A phenylalanine on a loop marks one end of this site on the ribosomal protein L11 methyltransferase-like protein of Leptospira interrogans. From there, the surface runs across strands to a helix.

Target sequence: MEKIFELVPNNQNRILELYCGSGLIAIALKSKTTSWLGYEISSDCVQQAKRNVLLNGISSCDFKTLNLETDWIDSEEVLNSSFWIMNPPRAGLSKKVLQTLIKTSPNGFLYSSCNHTTLVRDLSLFLNKDYKLSNVTLVDFFPRTKHFEVIVKVEKKD

Starting minibinder, 71 residues: SAEETFMKIQAFVGGERTEENLQIIARELKGLNKEFIKLLLFLVLNMRQERGDTPAFDEMIKVLREAVANA

Here is the predicted structure of the unmutated complex.
């Protein structure tokens, strides 16, 4: 968590978090942004995220249930986001999410991945033109399994 | 594709360490964009940090560094 806090830029207008779970990242990082928008497939997790921000006295956070593999809405609130945070499953990002990320053209994003191959596939769409690699961090969530998460930060060039 | 090249890199450092495979990877890296080769290098460096040094990692890192320099 402390590493993610360091990687996310200050003074964002809206951070979009995909696969937000129970909203713990939003609680930790809300100070970086005016508003937070989180999407998660589990309605139970979304309700817990709403409760967690309320219990922590955090406002201007909105959490919505959405299946990011099948149901993607190209909405104004998404297109106006300035920074994305994503932790997709092993399949990586859907084509619809990738197309929306390209269209939104945020100042940067964090991609947290448990599957290096889909990470490489998805990032190839961005690192060849408008974005540069600014950080790669290894996080070991399961020390005894040798499974670790890779967090990649990319930023717009110029 | 860059995904296919990375799968070959993973196989090489995971035990399919042959000169033929290394040369195939080196040729494929020449077709990739510099920022992308830098990502591949970072991923291999992180894998070595967690798995330990091996001759396969040393060789692959050398090839990746040369590819970044020449891109």
């Amino acid at each position: 968590m402390e590493k993610i806090f360091e990687l996310v830029p200050n003074n964002q207008n809206r951070i979009l978090e995909l696969y937000c779970g129970s909203g713990l990242i939003a609680i930790a990082l809300k100070s970086k942004t005016t508003s937070w928008l989180g999407y998660e497939i589990s309605s139970d997790c979304v309700q817990q995220a709403k409760r967690n921000v309320l219990l922590n006295g955090i406002s201007s956070c909105d959490f919505k249930t959405l299946n990011l593999e099948t149901d993607w809405i190209d909405s104004e609130e998404v297109l106006n986001s300035s920074f994305w945070i994503m932790n997709p499953p092993r399949a990586g990002l859907s084509k619809k999410v990738l197309q929306t990320l390209i269209k939104t053209s945020p100042n940067g994003f964090l991609y947290s991945s448990c599957n290096h191959t889909t990470l490489v596939r998805d990032l190839s769409l961005f690192l060849n033109k408008d974005y540069k690699l600014s950080n790669v961090t290894l996080v070991d969530f399961f020390p005894r399994t040798k499974h670790f998460e890779v967090i990649v930060k990319v930023e717009k060039k110029d | 594709s860059a995904e296919e090249t990375f799968m070959k890199i993973q196989a090489f450092v995971g035990g399919e360490r042959t000169e033929e495979n290394l040369q195939i990877i080196a040729r494929e890296l020449k077709g990739l964009n510099k920022e992308f080769i830098k990502l591949l290098l970072f991923l291999v460096l992180n894998m070595r940090q967690e798995r330990g040094d091996t001759p396969a990692f040393d060789e692959m890192i050398k090839v990746l560094r040369e590819a970044v320099a020449n891109a």

That phenylalanine is the target's Phe148. The binder's third helix stretches from it to the target helix around Val120, where the binder's first helix also rests. Each candidate makes one or more swaps in the incumbent, the best binder so far. All structures, and all verdicts on whether a swap helps or hurts binding, are computed rather than measured.

## Candidate 1: Phe42Gln

Where does Phe42Gln stand relative to the starting design?

Result: Ahead in predicted binding, and it becomes the incumbent. This third-helix position lies against the target's strand residue Val136 with either side chain. An aromatic ring seems unnecessary here, though the unchanged contact does not explain the gain.

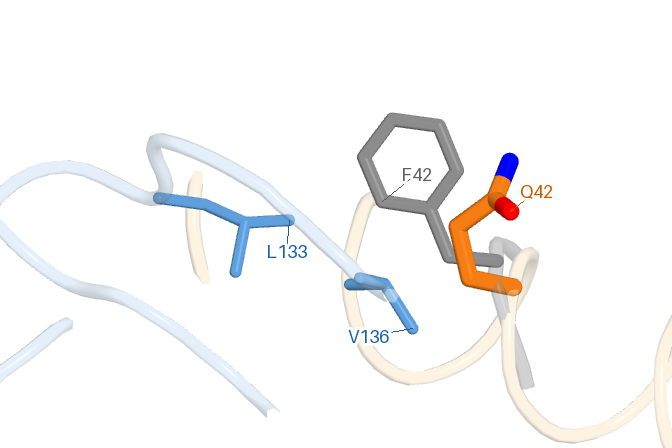
Phe42Gln, with the old side chain in gray, the new one in orange, and target Leu133 and Val136 in blue. Each close-up shows one of several predicted models, with close polar atoms joined by dashes; the text follows the consensus of the predictions, so the two can differ.

## Candidate 2: Leu39Phe

How does Leu39Phe rate as a modification?

Result: Most likely very harmful to predicted binding. From the third helix, Leu39 nestles against target Leu123, Leu127 and Leu133. Phenylalanine reaches target Leu119 and Val120 but gives up Leu127, and binder Asn33 loses its contact with target Asn128, backbone hydrogen bond included. The bulkier ring may shift how the binder sits.

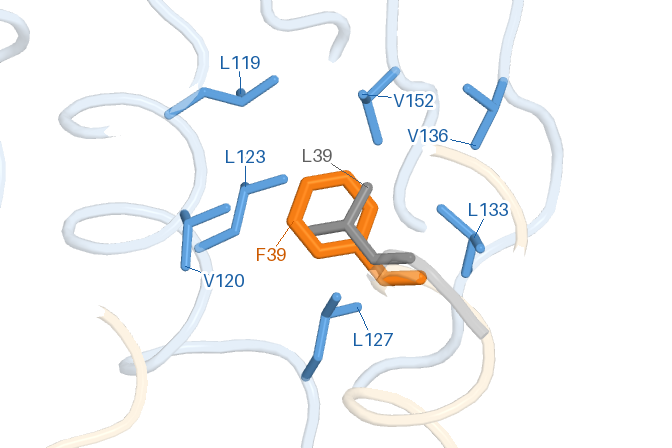
Leu39Phe among target Leu119, Val120, Leu123, Leu127 and Leu133.

## Candidate 3: Glu35Leu and Leu43Val

What impact do Glu35Leu and Leu43Val have on binding strength?

Result: Predicted strength falls sharply. In the incumbent's third helix, Glu35 lies against target Leu127 and Lys132 and hydrogen-bonds to the Leu133 backbone, while Leu43 meets target His116, Leu119 and Val150. The candidate cannot be placed reliably. A leucine side chain cannot make that hydrogen bond and valine has less reach, so either swap could be responsible.

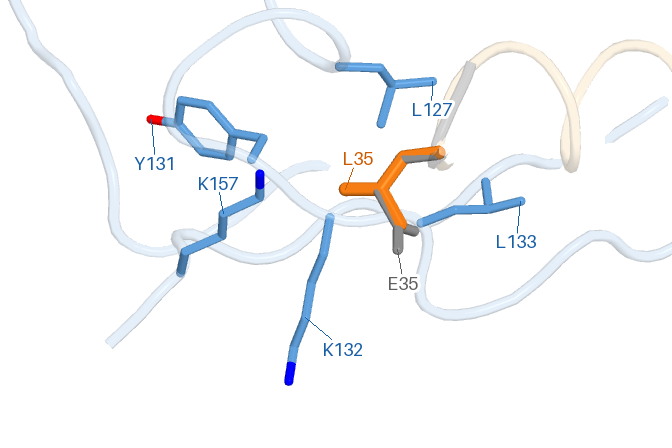
Glu35Leu laid onto the incumbent's pose, near target Leu127, Lys132 and Leu133.

## Candidate 4: Glu3Gln and Glu35Asp

Do Glu3Gln and Glu35Asp give a better, worse or equivalent binder?

Result: A much worse binder, by prediction. In the first helix, Gln3 keeps glutamate's contacts with target Thr117 and Arg121. Asp35 still bonds to the target's Leu133 backbone, but rests on that residue instead of Leu127 and Lys132. Binder Asn33 trades its backbone hydrogen bond to target Asn128 for side-chain bonds to Asn128 and the Leu127 backbone, and binder Leu39 leaves Leu127. The shorter acid may disturb this corner, but neither swap is isolated.

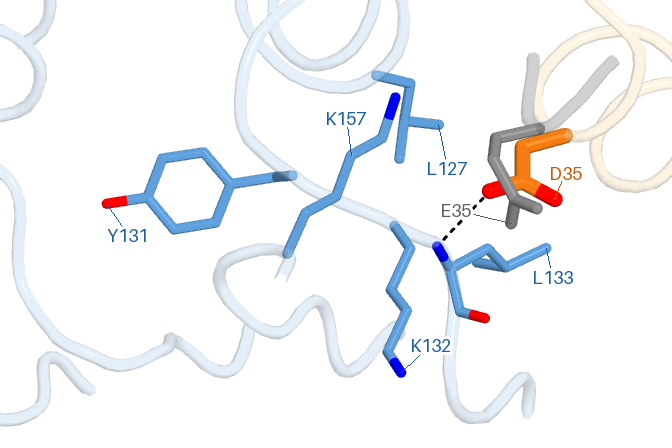
Glu35Asp beside target Leu127, Lys132 and Leu133.

## Candidate 5: Glu35Thr

Is the target bound less tightly after Glu35Thr?

Result: Yes, far less tightly, as modelled. No dependable pose emerges. Threonine has a hydroxyl, but is uncharged and probably too short to lie along target Lys132 while reaching the Leu133 backbone.

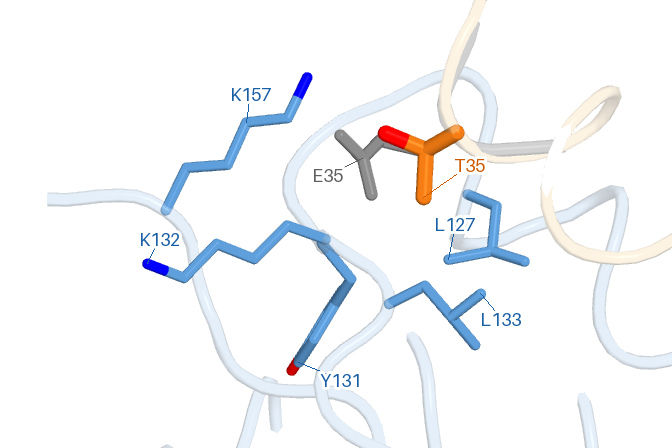
Glu35Thr overlaid on the incumbent's pose, with target Leu127, Lys132 and Leu133.

## Candidate 6: Leu43Ile

Where does Leu43Ile stand against the incumbent?

Result: Far behind in predicted binding. Isoleucine keeps target His116 but loses Leu119 and Val150, and the backbone hydrogen bond from binder Asn33 to target Asn128 disappears. The side chains are equal in size, so shape is the likely cause: isoleucine branches closer to the backbone.

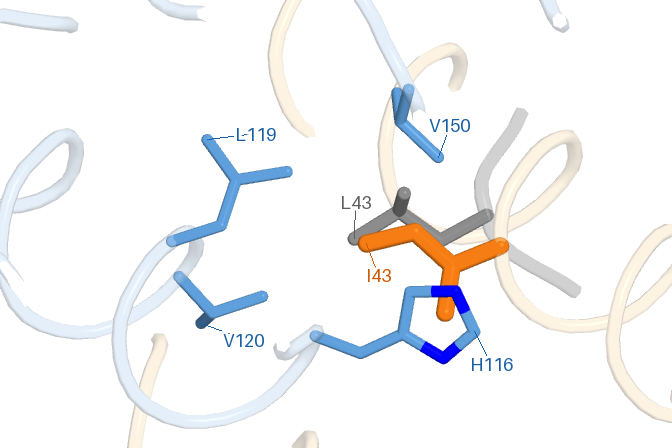
Leu43Ile facing target His116, Leu119, Val120 and Val150.

## Candidate 7: Glu3Gln and Asn46Tyr

How do Glu3Gln and Asn46Tyr rate together?

Result: Very harmful to binding, the prediction suggests. The incumbent's Glu3 touches target Thr117 and Arg121, and its third-helix Asn46 touches target Leu138. The candidate's placement is too uncertain to read new contacts. Tyrosine may crowd the strand, but its effect cannot be separated from that of Glu3Gln.

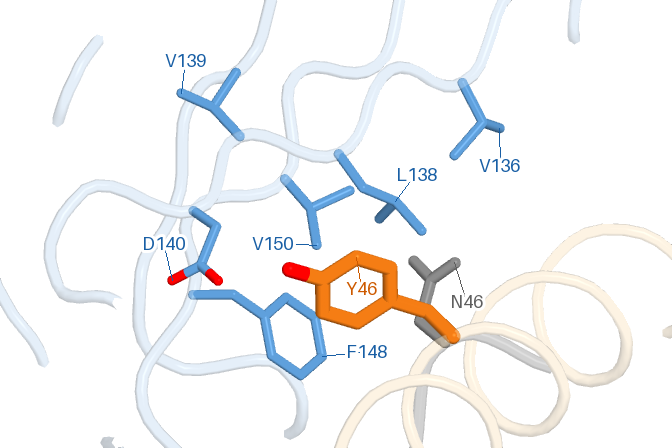
Asn46Tyr near target Leu138, Asp140 and Phe148.

## Candidate 8: Glu35Arg

What does Glu35Arg do to binding strength?

Result: Computed strength drops steeply. There is no trustworthy pose to inspect. Arginine is long, but it brings a positive charge toward target Lys132 and cannot accept hydrogen bonds as glutamate does, which may account for the loss.

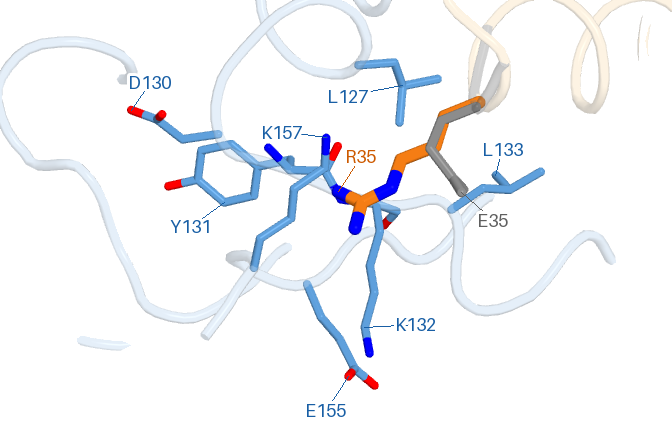
Glu35Arg placed on the incumbent's pose, near target Lys132, Leu133 and Lys157.

## Candidate 9: Glu35Leu

Is the binder better, worse or equivalent with Glu35Leu alone?

Result: Much worse in the prediction. It finds no convincing position on the target, so this swap is damaging even without Leu43Val. Leucine might suit target Leu127, but apparently cannot replace glutamate's charge and its hydrogen bond to the Leu133 backbone.

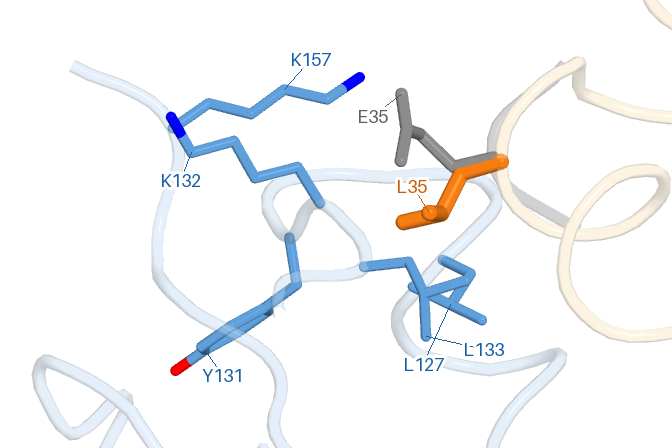
Glu35Leu superimposed on the incumbent's pose, beside target Leu127, Lys132 and Leu133.

## Candidate 10: Gln10Met

Does Gln10Met loosen the hold on the target?

Result: Yes, the hold is expected to be far weaker. Gln10, in the first helix, hydrogen-bonds to target Thr117. Methionine has similar length but no amide, so losing that bond is a plausible cause, although the new complex is too uncertain to show it.

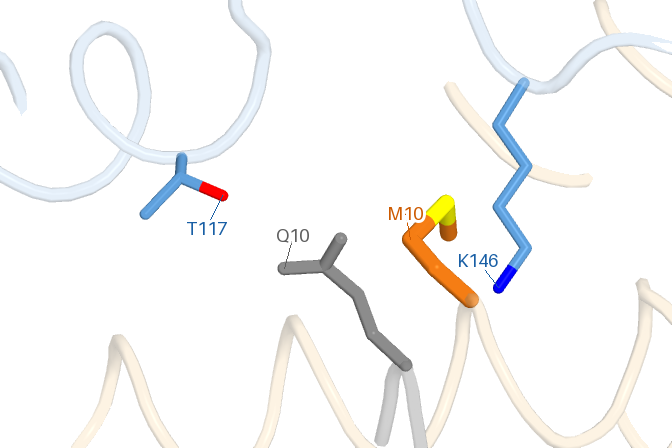
Gln10Met with target Thr117 and Lys146.

## Candidate 11: Asn33Leu and Leu39Met

Where do Asn33Leu and Leu39Met put the binder relative to the incumbent?

Result: Far behind in computed binding. The incumbent's loop residue Asn33 touches target Asn128 and bonds to it through its own backbone, while Leu39 sits among target Leu123, Leu127 and Leu133. With no reliable pose, it stays open whether the greasier loop, the more flexible methionine or both are at fault.

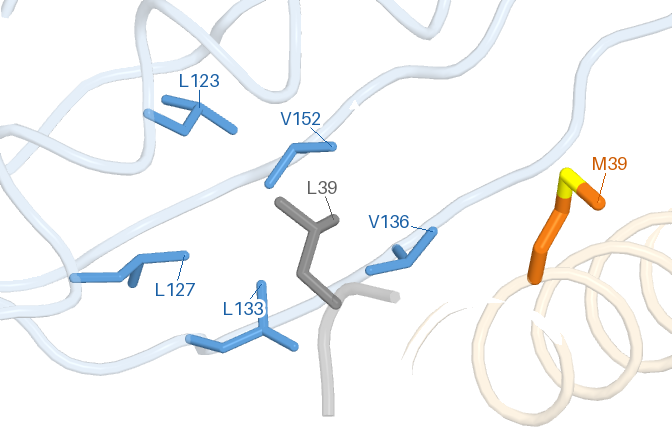
Leu39Met laid onto the incumbent's pose, among target Leu123, Leu127 and Leu133.

## Candidate 12: Met7Leu and Glu50Lys

How do Met7Leu and Glu50Lys rate as a pair?

Result: Most likely a large benefit to predicted binding, and both join Gln42 in the new incumbent. In the third helix, Glu50 touches only target Phe148. Lys50 keeps that contact, forms a salt bridge with target Asp140, lies against Lys146 and hydrogen-bonds to the backbones of Phe142 and Thr145. A positive amine plausibly suits this loop's acid and carbonyl oxygens better than another acid does.

In the first helix, Leu7 settles against target Thr117, which methionine only grazes, and binder Leu39 gains target Leu119. The contacts point toward lysine, but neither swap is tested alone.

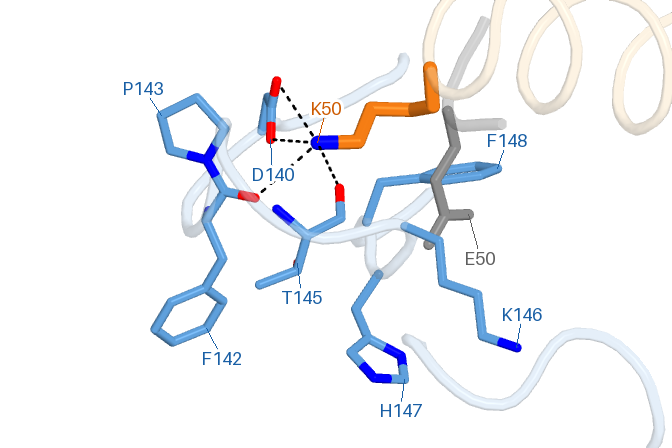
Glu50Lys with target Asp140, Phe142, Thr145, Lys146 and Phe148.

## Candidate 13: Leu43Glu

How does Leu43Glu affect binding strength?

Result: Predicted strength decreases greatly. Leu43 rests on target Val150 in this incumbent, whereas the glutamate candidate has no well-defined placement. Burying a charge on this largely nonpolar surface is probably costly.

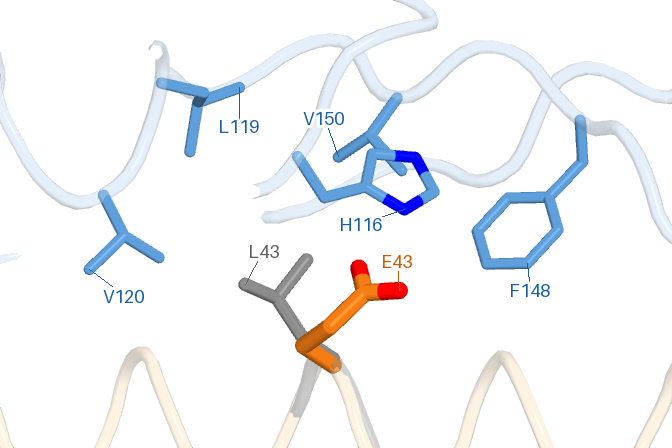
Leu43Glu overlaid on the incumbent's pose, near target His116, Leu119 and Val150.

## Candidate 14: Glu3Ala

Does Glu3Ala make a better binder, a worse one or an equivalent?

Result: A worse one, as computed. Glu3 lies along target Thr117 and Arg121, and alanine keeps only Arg121. The shorter side chain covers less of the target helix and may also forfeit some attraction to the arginine.

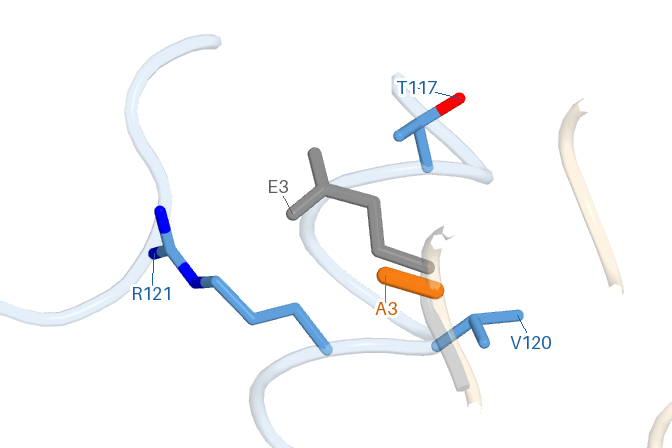
Glu3Ala beside target Thr117, Val120 and Arg121.

## Candidate 15: Glu3Gly

Is the target held less tightly after Glu3Gly?

Result: Yes, much less tightly in the prediction. Glycine loses target Thr117 and Arg121 and merely brushes Val120. Binder Leu7 also leaves Thr117, and binder Asn33 loses its backbone hydrogen bond to target Asn128. Beyond removing the side chain, glycine may loosen the first helix, which would explain a greater cost than alanine's.

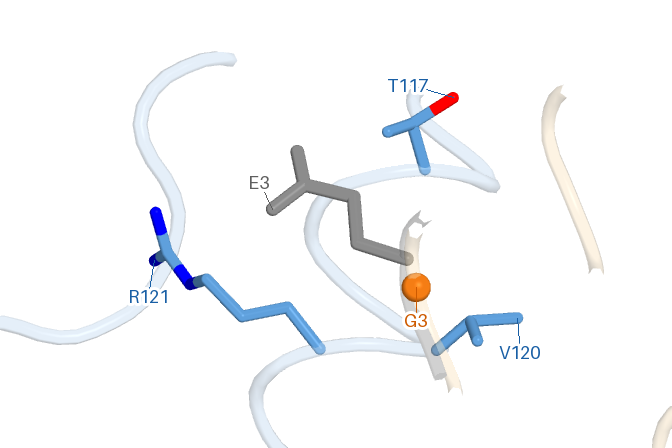
Glu3Gly with target Thr117, Val120 and Arg121.

## Candidate 16: Phe36Val

Where does Phe36Val stand relative to the incumbent?

Result: Ahead in predicted binding, so the swap is carried forward. At this third-helix position, valine keeps target Ser124 and Leu127 but gives up Val120. Binder Leu39 picks up Val120 and binder Gln49 reaches target Leu138, although the backbone hydrogen bond from binder Asn33 to target Asn128 is lost. The smaller side chain may let the helix settle better along its length.

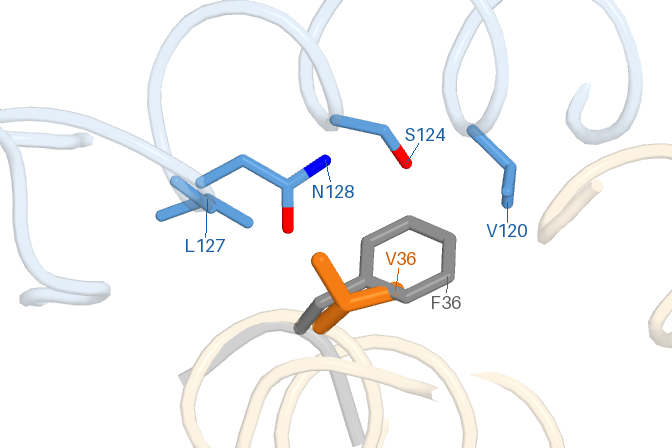
Phe36Val facing target Val120, Ser124, Leu127 and Asn128.

## Candidate 17: Glu35Asp and Leu43Phe

How do Glu35Asp and Leu43Phe rate in combination?

Result: Most likely very harmful to modelled binding. Asp35 again keeps the bond to the target's Leu133 backbone while losing Leu127 and Lys132. Phe43 adds target Leu119, Val120 and Phe148 to leucine's His116 and Val150, and binder Asn33 bonds to the target's Leu127 backbone. However, binder Leu39 exchanges target Leu119, Val120 and Leu123 for Val136. The ring may displace its neighbor, though the shorter acid could also be responsible.

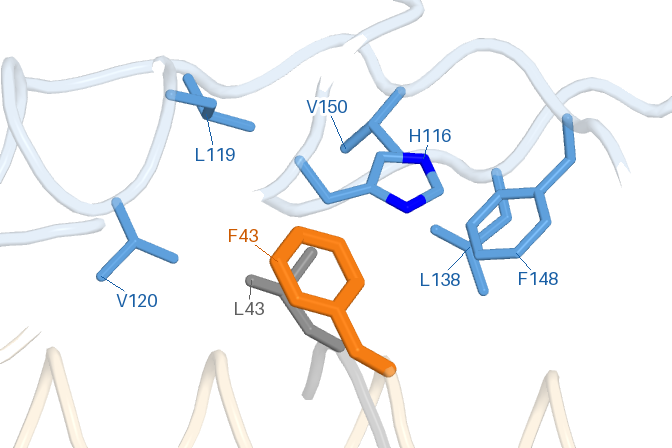
Leu43Phe among target His116, Leu119, Val120, Phe148 and Val150.

## What does this target want from a binder?

Candidate 16 ranks best overall. It carries Met7Leu, Phe36Val, Phe42Gln and Glu50Lys, has a confidently modelled interface, and is predicted to bind far better than the starting design.

Its sequence: SAEETFLKIQAFVGGERTEENLQIIARELKGLNKEVIKLLLQLVLNMRQKRGDTPAFDEMIKVLREAVANA

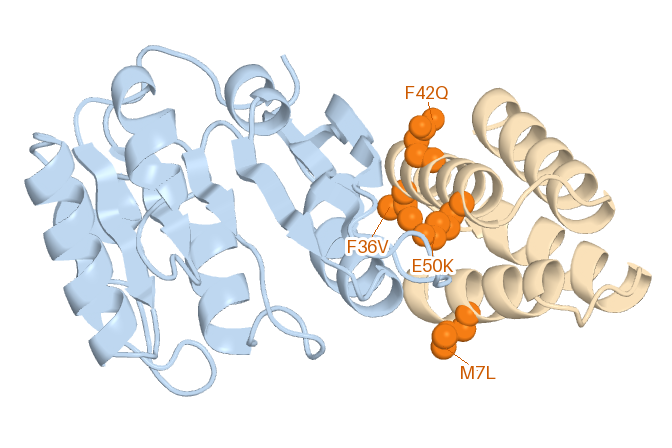
The whole final complex, with the target in pale blue, the binder in pale orange and the side chains that differ from the start as orange spheres.

The predictions favor a closely fitted nonpolar center on the binder's third helix: Leu39 against the target's leucine cluster, Leu43 against target His116 and Val150, and a compact valine at position 36. Beside target Val136, they prefer glutamine to phenylalanine at position 42.

They also favor long, charged side chains at either end, with binder Glu35 reaching target Lys132 and the Leu133 backbone, and binder Lys50, tested only together with Leu7, reaching the target's Asp140 loop. On the first helix, Glu3, Leu7 and the hydrogen-bonding Gln10 gather around target Thr117, along with Phe6, which is never varied.

The predictions argue against shortening Glu3, replacing Glu35, removing the amide of Gln10, putting a ring at position 39, or changing the branching or charge of Leu43. A larger side chain that touches more of the target can still fare worse, so each swap is best judged together with what its neighbors gain or lose.